User: The target is a GntR family regulatory protein from Streptomyces.

Target sequence: MVWRAYLVQVIEFAPDRPRWRQVADVIRQRIADGTYQPGTRVPSVVEMLEEFGIATTTGQKVHRGLRSEGLIYTESGMGSFVSRNAAEILKAAARSSDGS

Starting nanobody, numbered sequentially along the chain: QVQLVESGGGLVQPGGSLRLSCAASGFTLSEYLMSWVRQAPGEGFEWVSSINARGIILDGDSAKGRFTTSRDDAKNTLYLQMSNLQPEDTGVYYCATGGGPDSPGAYDSWGQGTQVTVSS

Co-folded model of the target and the binder:
């Protein structure tokens, strides 16, 4: 893509962490700050390729990771959506980083 | 071949306790959101609790203060410790992958269920 100068929010990947985890962090932050509201759609695998320049297999890993945390759920044929409890999960995750 | 097998159900008197187990095979349980769901006779499914891949537990209204969800990663097994059981807790208890507090369409794989009957 020669037009990358037109993109407003292209993240720069750290070389020491998997790309799928870094994209998952971006989506998680957008859920946390309300950019993606509960019950609304999160980016599809194709949309993540377009926004972040990641392969579709990497985008599938992003969705799988977010689902395993309970932050999104998938409705077959409709897409993936922010969980109603996402804020509660993110709040609990911040506290549980203490290891107890 | 993903498989979930619940056990530990039975007949108990009000105020009693049971521990349910959900043995998983064909996948690593700790990599998924895992849920307990129950169904009373003639009613829809009620979400009971979930534990996510990081070990964070979410309890539904029915579980708070009475039920404790846990996971043993070495045994690939999910547990539900139920205490102070009442007749309204009677039903079939399922473990499932995915789901959580959201609609039934969010559950991917289900066990066969284990019957819990609370009767005086």
């Amino acid at each position: 893509m020669v037009w990358r100068a037109y993109l407003v929010q292209v993240i720069e990947f750290a070389p020491d962490r998997p790309r799928w985890r870094q994209v998952a962090d971006v989506i998680r932050q957008r859920i946390a700050d309300g950019t993606y509201q509960p019950g609304t759609r999160v980016p599809s695998v194709v949309e993540m390729l377009e926004e972040f320049g990641i392969a579709t297999t990497t985008g599938q890993k992003v969705h799988r990771g977010l689902r395993s945390e309970g932050l999104i759920y998938t409705e077959s044929g409709m897409g993936s959506f922010v969980s109603r409890n996402a804020a509660e999960i993110l709040k609990a995750a911040a506290r549980s980083s203490d290891g107890s | 071949q993903v498989q979930l097998v619940e056990s530990g159900g039975g007949l108990v008197q009000p105020g009693g306790s049971l521990r349910l187990s959900c043995a998983a095979s064909g996948f690593t349980l700790s990599e998924y959101l895992m849920s307990w769901v129950r169904q009373a006779p003639g009613e829809g499914f009620e979400w009971v609790s979930s534990i996510n891949a990081r070990g964070i537990i979410l309890d539904g209204d029915s579980a708070k203060g009475r039920f404790t969800t846990s996971r043993d990663d070495a045994k690939n097994t999910l547990y539900l410790q139920m205490s102070n059981l009442q007749p309204e807790d009677t039903g079939v208890y399922y473990c499932a992958t995915g789901g959580g507090p959201d609609s039934p369409g969010a559950y991917d794989s289900w066990g066969q269920g284990t019957q819990v009957t609370v009767s005086s």

Advisor: All structures and effects here are computed rather than measured, with each outcome drawn from comparing predicted interfaces.

User: What do the binder swaps L33K, I56Y and S103G do?

Advisor: Computed binding goes down sharply. In the parent sequence, L33 in CDR1 rests on target G70, I56 in CDR2 meets the target's helical A92 and A93, and S103 in CDR3 hydrogen bonds to target E75. The candidate has no reliable pose, so a poor fit for the added charge or bulk is only an inference.

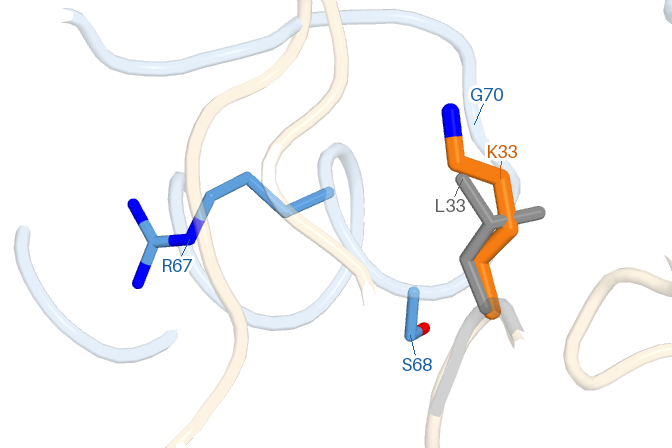
L33K is overlaid on the parent pose, with the old side chain gray, the new one orange and target R67, S68 and G70 blue. Dashes in these pictures mark polar contacts in a single prediction; the text goes by what most predictions agree on, which may be fewer bonds.

User: What about L33D, I56F and D102E?

Advisor: This scores far below the parent sequence. It alters the same two nonpolar contacts along with CDR3's D102, which lies against target Y73 and hydrogen bonds to target S83 and the R84 backbone. The new contacts are too uncertain to single out a cause.

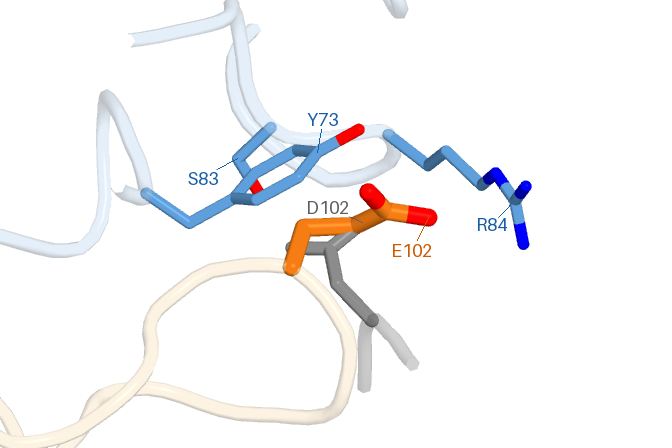
D102E is overlaid on the parent pose beside target Y73, S83 and R84.

User: And G105S alone?

Advisor: The predicted effect is positive, and S105 joins the parent sequence. In CDR3, the glycine grazes target strand residues T74 and E75, while the serine only brushes E75. Nearby, binder S103 gains packing against target Y73, so the less flexible serine may help by shaping the loop.

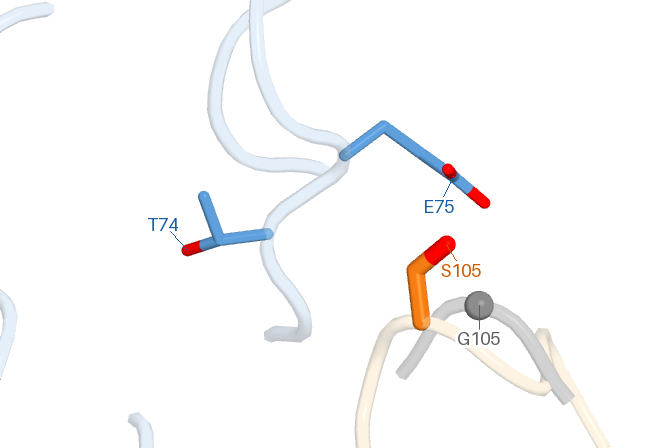
G105S is shown with target T74 and E75.

User: How do L33A, A53V and S105L fare?

Advisor: They make a much poorer predicted binder. CDR2's A53 normally nestles against target S68, their backbones sharing a hydrogen bond. Branched valine might crowd that approach, alanine might leave target G70 uncovered, and leucine offers target E75 no polar partner, but no dependable pose supports these guesses.

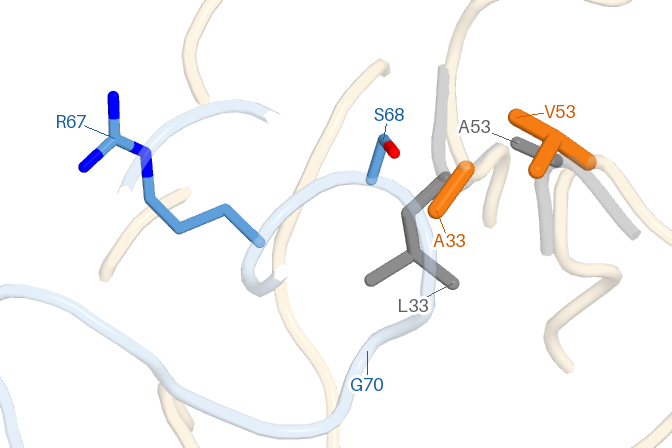
L33A and A53V are overlaid on the parent pose near target R67, S68 and G70.

User: What happens with D102E and S103E?

Advisor: Computed binding goes up, and both swaps are kept. Binder position 102 trades its hydrogen bonds to target S83 and R84 for one to N85, still leaning on R84. Position 103 stays against target Y73 and exchanges its bond to E75 for a salt bridge with R84 and a hydrogen bond to that residue's backbone. Glutamate's reach and charge plausibly suit this polar, arginine-bearing target loop.

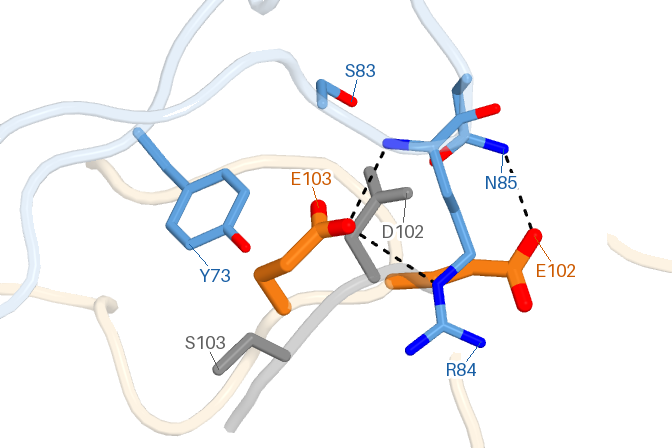
D102E and S103E are shown with target Y73, S83, R84 and N85, the old binder overlaid on the new pose.

User: What about R54L, I56E and G99K?

Advisor: The predicted effect is strongly negative, and the binder's placement becomes uncertain. CDR2's R54 had rested on target E69, near the like-charged R28. Possibly glutamate is too polar for target A92 and A93, or lysine too large where CDR3's G99 skims target R67, I72 and Y73.

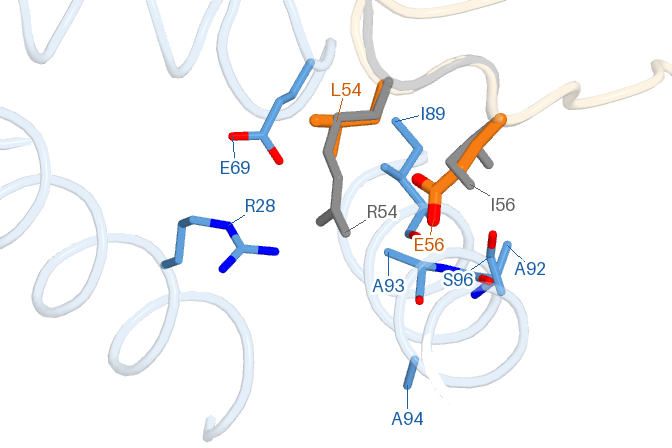
R54L and I56E are overlaid on the parent pose near target R28, E69, A92 and A93.

User: And Y32F, N52K and P101I?

Advisor: This candidate is far inferior by the score. In the parent sequence, CDR1's Y32 grazes target S68, CDR2's N52 hydrogen bonds to the target E69 backbone, and CDR3's P101 sits against target N85. Losing the short amide or proline's rigidity could matter, though the new contacts are unresolved.

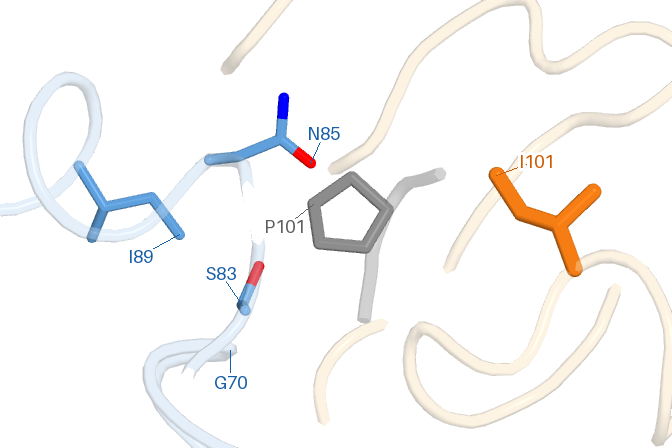
P101I is overlaid on the parent pose beside target G70, S83, N85 and I89.

User: How about N52A with L58N?

Advisor: Computed binding goes down steeply, with no trustworthy pose. Alanine lacks the amide with which N52 can bond to target E69. Asparagine puts a polar group where CDR2's L58 lies against the target helix at E88 and I89, probably giving up hydrophobic packing.

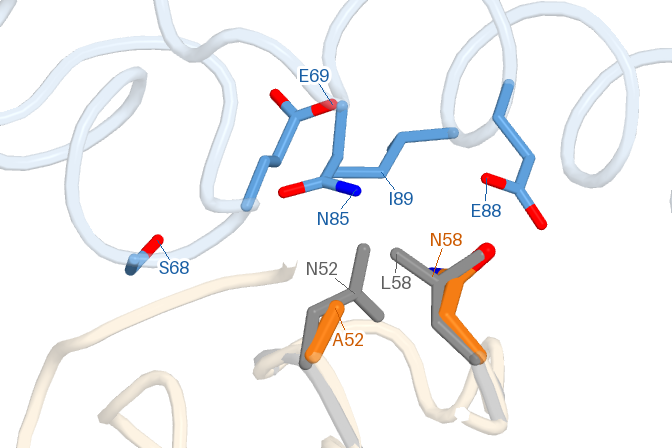
L58N and N52A are overlaid on the parent pose near target E69, E88 and I89.

User: What do L33F, N52R and L58I give?

Advisor: They give a far poorer predicted binder that cannot be reliably placed. Larger side chains may crowd target E69 and G70, while isoleucine, branching nearer the backbone, may fit target I89 differently from leucine.

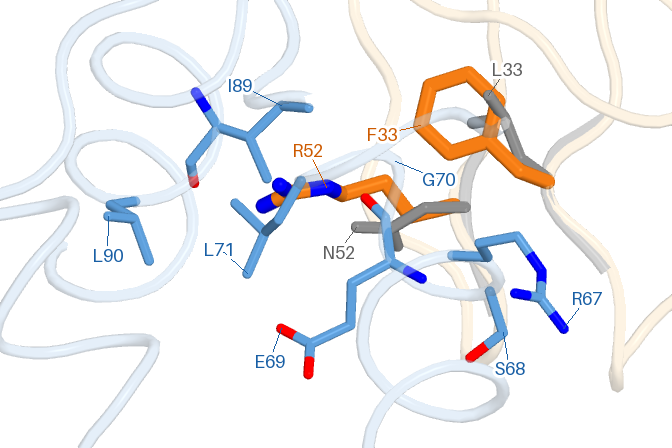
L33F and N52R are overlaid on the parent pose near target E69, G70 and I89.

User: And N52E with L58Q?

Advisor: The pair scores far below the parent sequence. No clear pose emerges, but the old contacts suggest two problems: an acid placed beside the target's acidic E69, and an amide replacing the leucine that covered target I89.

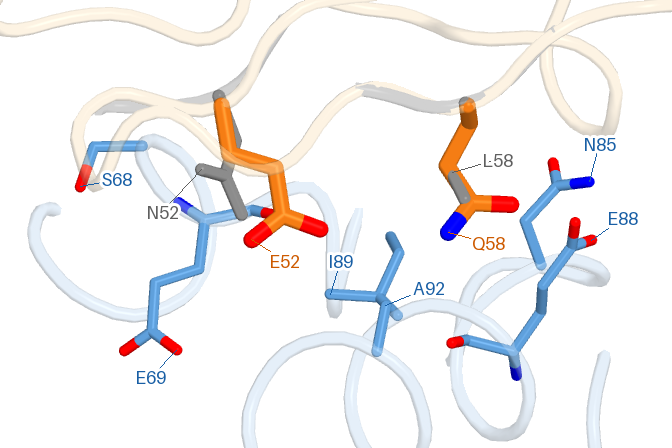
N52E and L58Q are overlaid on the parent pose near target E69, E88 and I89.

User: What comes of L33K, L58I and E102Y?

Advisor: The predicted effect is heavily negative, and the binding mode is undefined. Besides changing the leucines facing target G70 and I89, this candidate puts an aromatic ring where E102 bonds to target N85, removing an acid beside the target's basic R84.

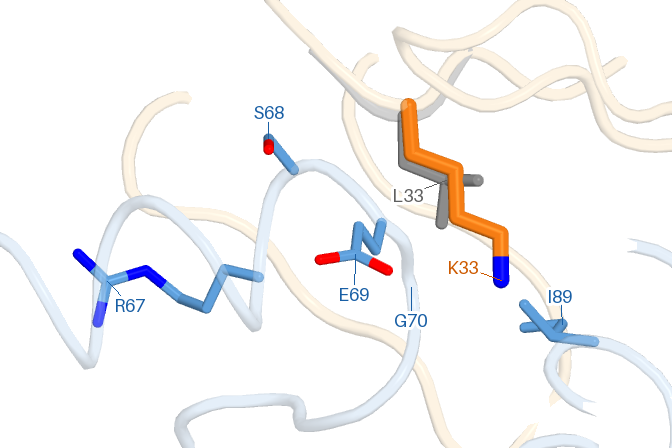
L33K is overlaid on the parent pose beside target S68, E69, G70 and I89.

User: What about G100A, P101L and A106E, all in CDR3?

Advisor: Computed binding goes down a long way, and the pose shifts. A100 packs against target Y73, which glycine only skimmed, and L101 keeps proline's contact with target N85. However, position 106 leaves target Y73 and brings a negative charge near E75, a likely repulsion. Binder E102 loses its bond to target N85, and E103 its Y73 contact and R84 salt bridge.

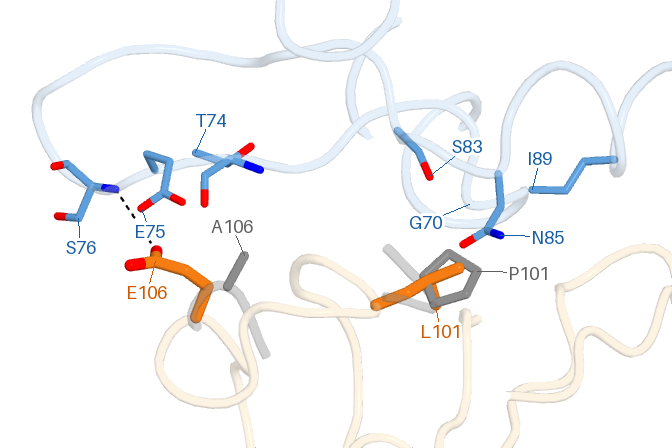
P101L and A106E are shown with target T74, E75, S83 and N85.

User: And R54L, S105G and A106G?

Advisor: By the score, this is far inferior. L54 keeps arginine's contact with target E69, but the glycines give up A106's packing on target Y73 and the hydrogen bond that S105 now makes to target E75. Although binder Y32 gains a bond to target R64, CDR3 loses its R84 salt bridge and N85 contacts, perhaps because the loop loosens.

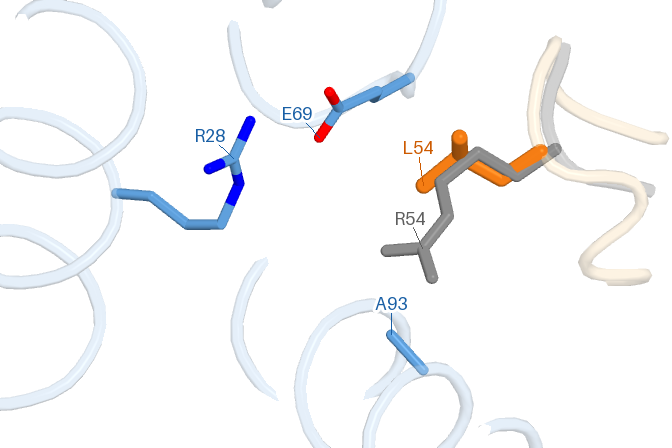
R54L is shown with target R28, E69 and A93.

User: How do L33F, R54Q and S105N compare?

Advisor: They score far below the parent sequence. F33 still covers target G70, but Q54 only brushes target E69, and N105 fails to reproduce serine's bond to target E75. Binder E102 also loses its bond to target N85. These losses may add up.

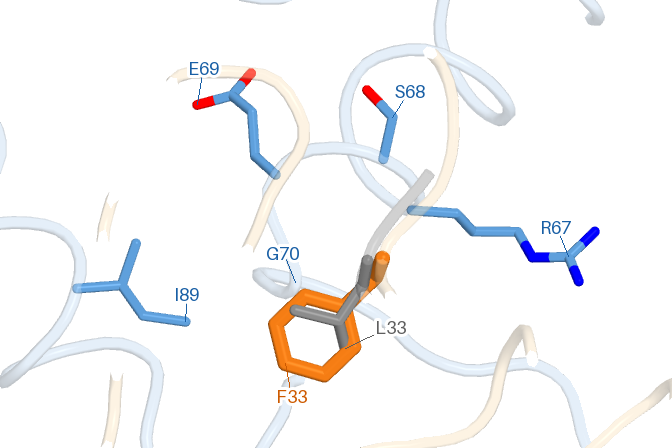
L33F is shown with target S68, E69, G70 and I89.

User: What about I56L and G100R?

Advisor: The result is a much poorer predicted binder with no settled pose. Leucine reshapes the side chain facing target A92 and A93, and arginine adds bulk and charge where glycine lightly met target Y73 and S83. Either could be responsible.

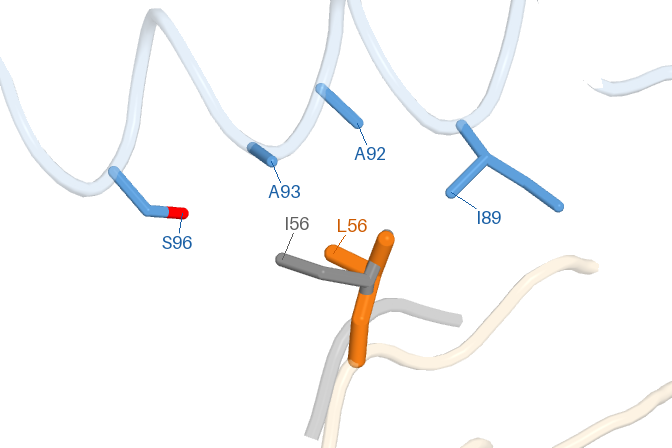
I56L is shown with target I89, A92, A93 and S96.

User: And G100L with E103V?

Advisor: The predicted effect is negative. L100 makes fuller contact with target Y73 and S83, and V103 stays on Y73. Yet glutamate's salt bridge and hydrogen bond to target R84 disappear, as does binder E102's bond to target N85. Extra packing apparently does not repay those polar losses.

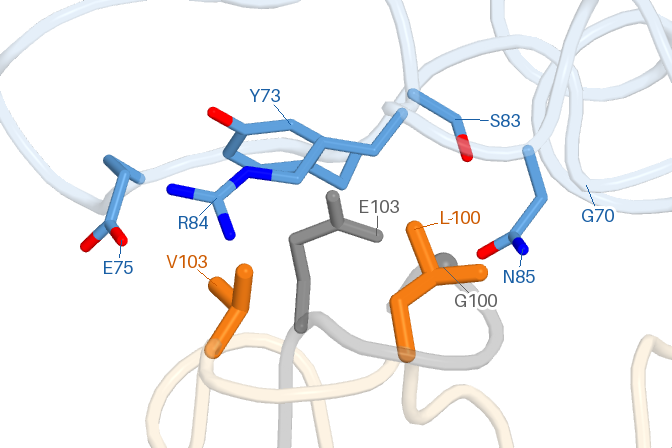
E103V and G100L are shown with target Y73, S83, R84 and N85.

User: What do A53S, R54L and P104I do?

Advisor: This candidate scores above the parent sequence, and all three swaps are kept. S53 retains alanine's backbone pairing with target S68 and adds hydrogen bonding through its small hydroxyl. L54 rests on target E69 without arginine's like charge near R28. In CDR3, neither proline nor isoleucine at 104 steadily touches the target, while E103 loses its R84 salt bridge but gains packing and a hydrogen bond with target S83. The swaps' contributions cannot be separated.

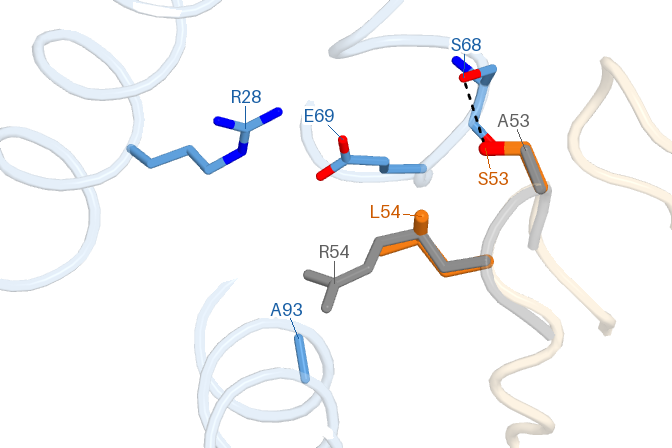
A53S and R54L are shown with target R28, S68, E69 and A93.

User: Which design is best overall?

Advisor: The one carrying A53S, R54L, D102E, S103E, P104I and G105S is a far better predicted binder than the start, with a confidently modelled interface.

Its sequence is: QVQLVESGGGLVQPGGSLRLSCAASGFTLSEYLMSWVRQAPGEGFEWVSSINSLGIILDGDSAKGRFTTSRDDAKNTLYLQMSNLQPEDTGVYYCATGGGPEEISAYDSWGQGTQVTVSS

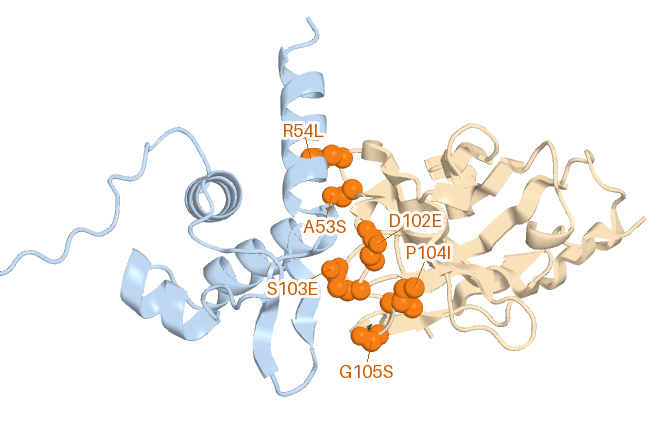
The whole complex shows the target pale blue, the binder pale orange and the side chains changed from the start as orange spheres.

User: What does this target want from a binder?

Advisor: The predictions favor aliphatic side chains at binder L33, I56 and L58, covering target G70 and the helix from E88 to A93. At target S68 and E69, they favor compact hydrogen bonding residues, N52 and S53, beside an uncharged L54. In CDR3, they favor glutamates at 102 and 103 for the target's S83 to N85 loop, with P101 against N85, a small polar S105 for target E75, and A106 on target Y73.

They disfavor charge or changed shape at binder 33, 56 and 58, replacing N52, enlarging G99 or G100, an acid facing target E75, and glycines at both 105 and 106. These cautions are tentative because they come from combined swaps: D102E and R54L each appear in much poorer candidates as well as in the best predicted binder.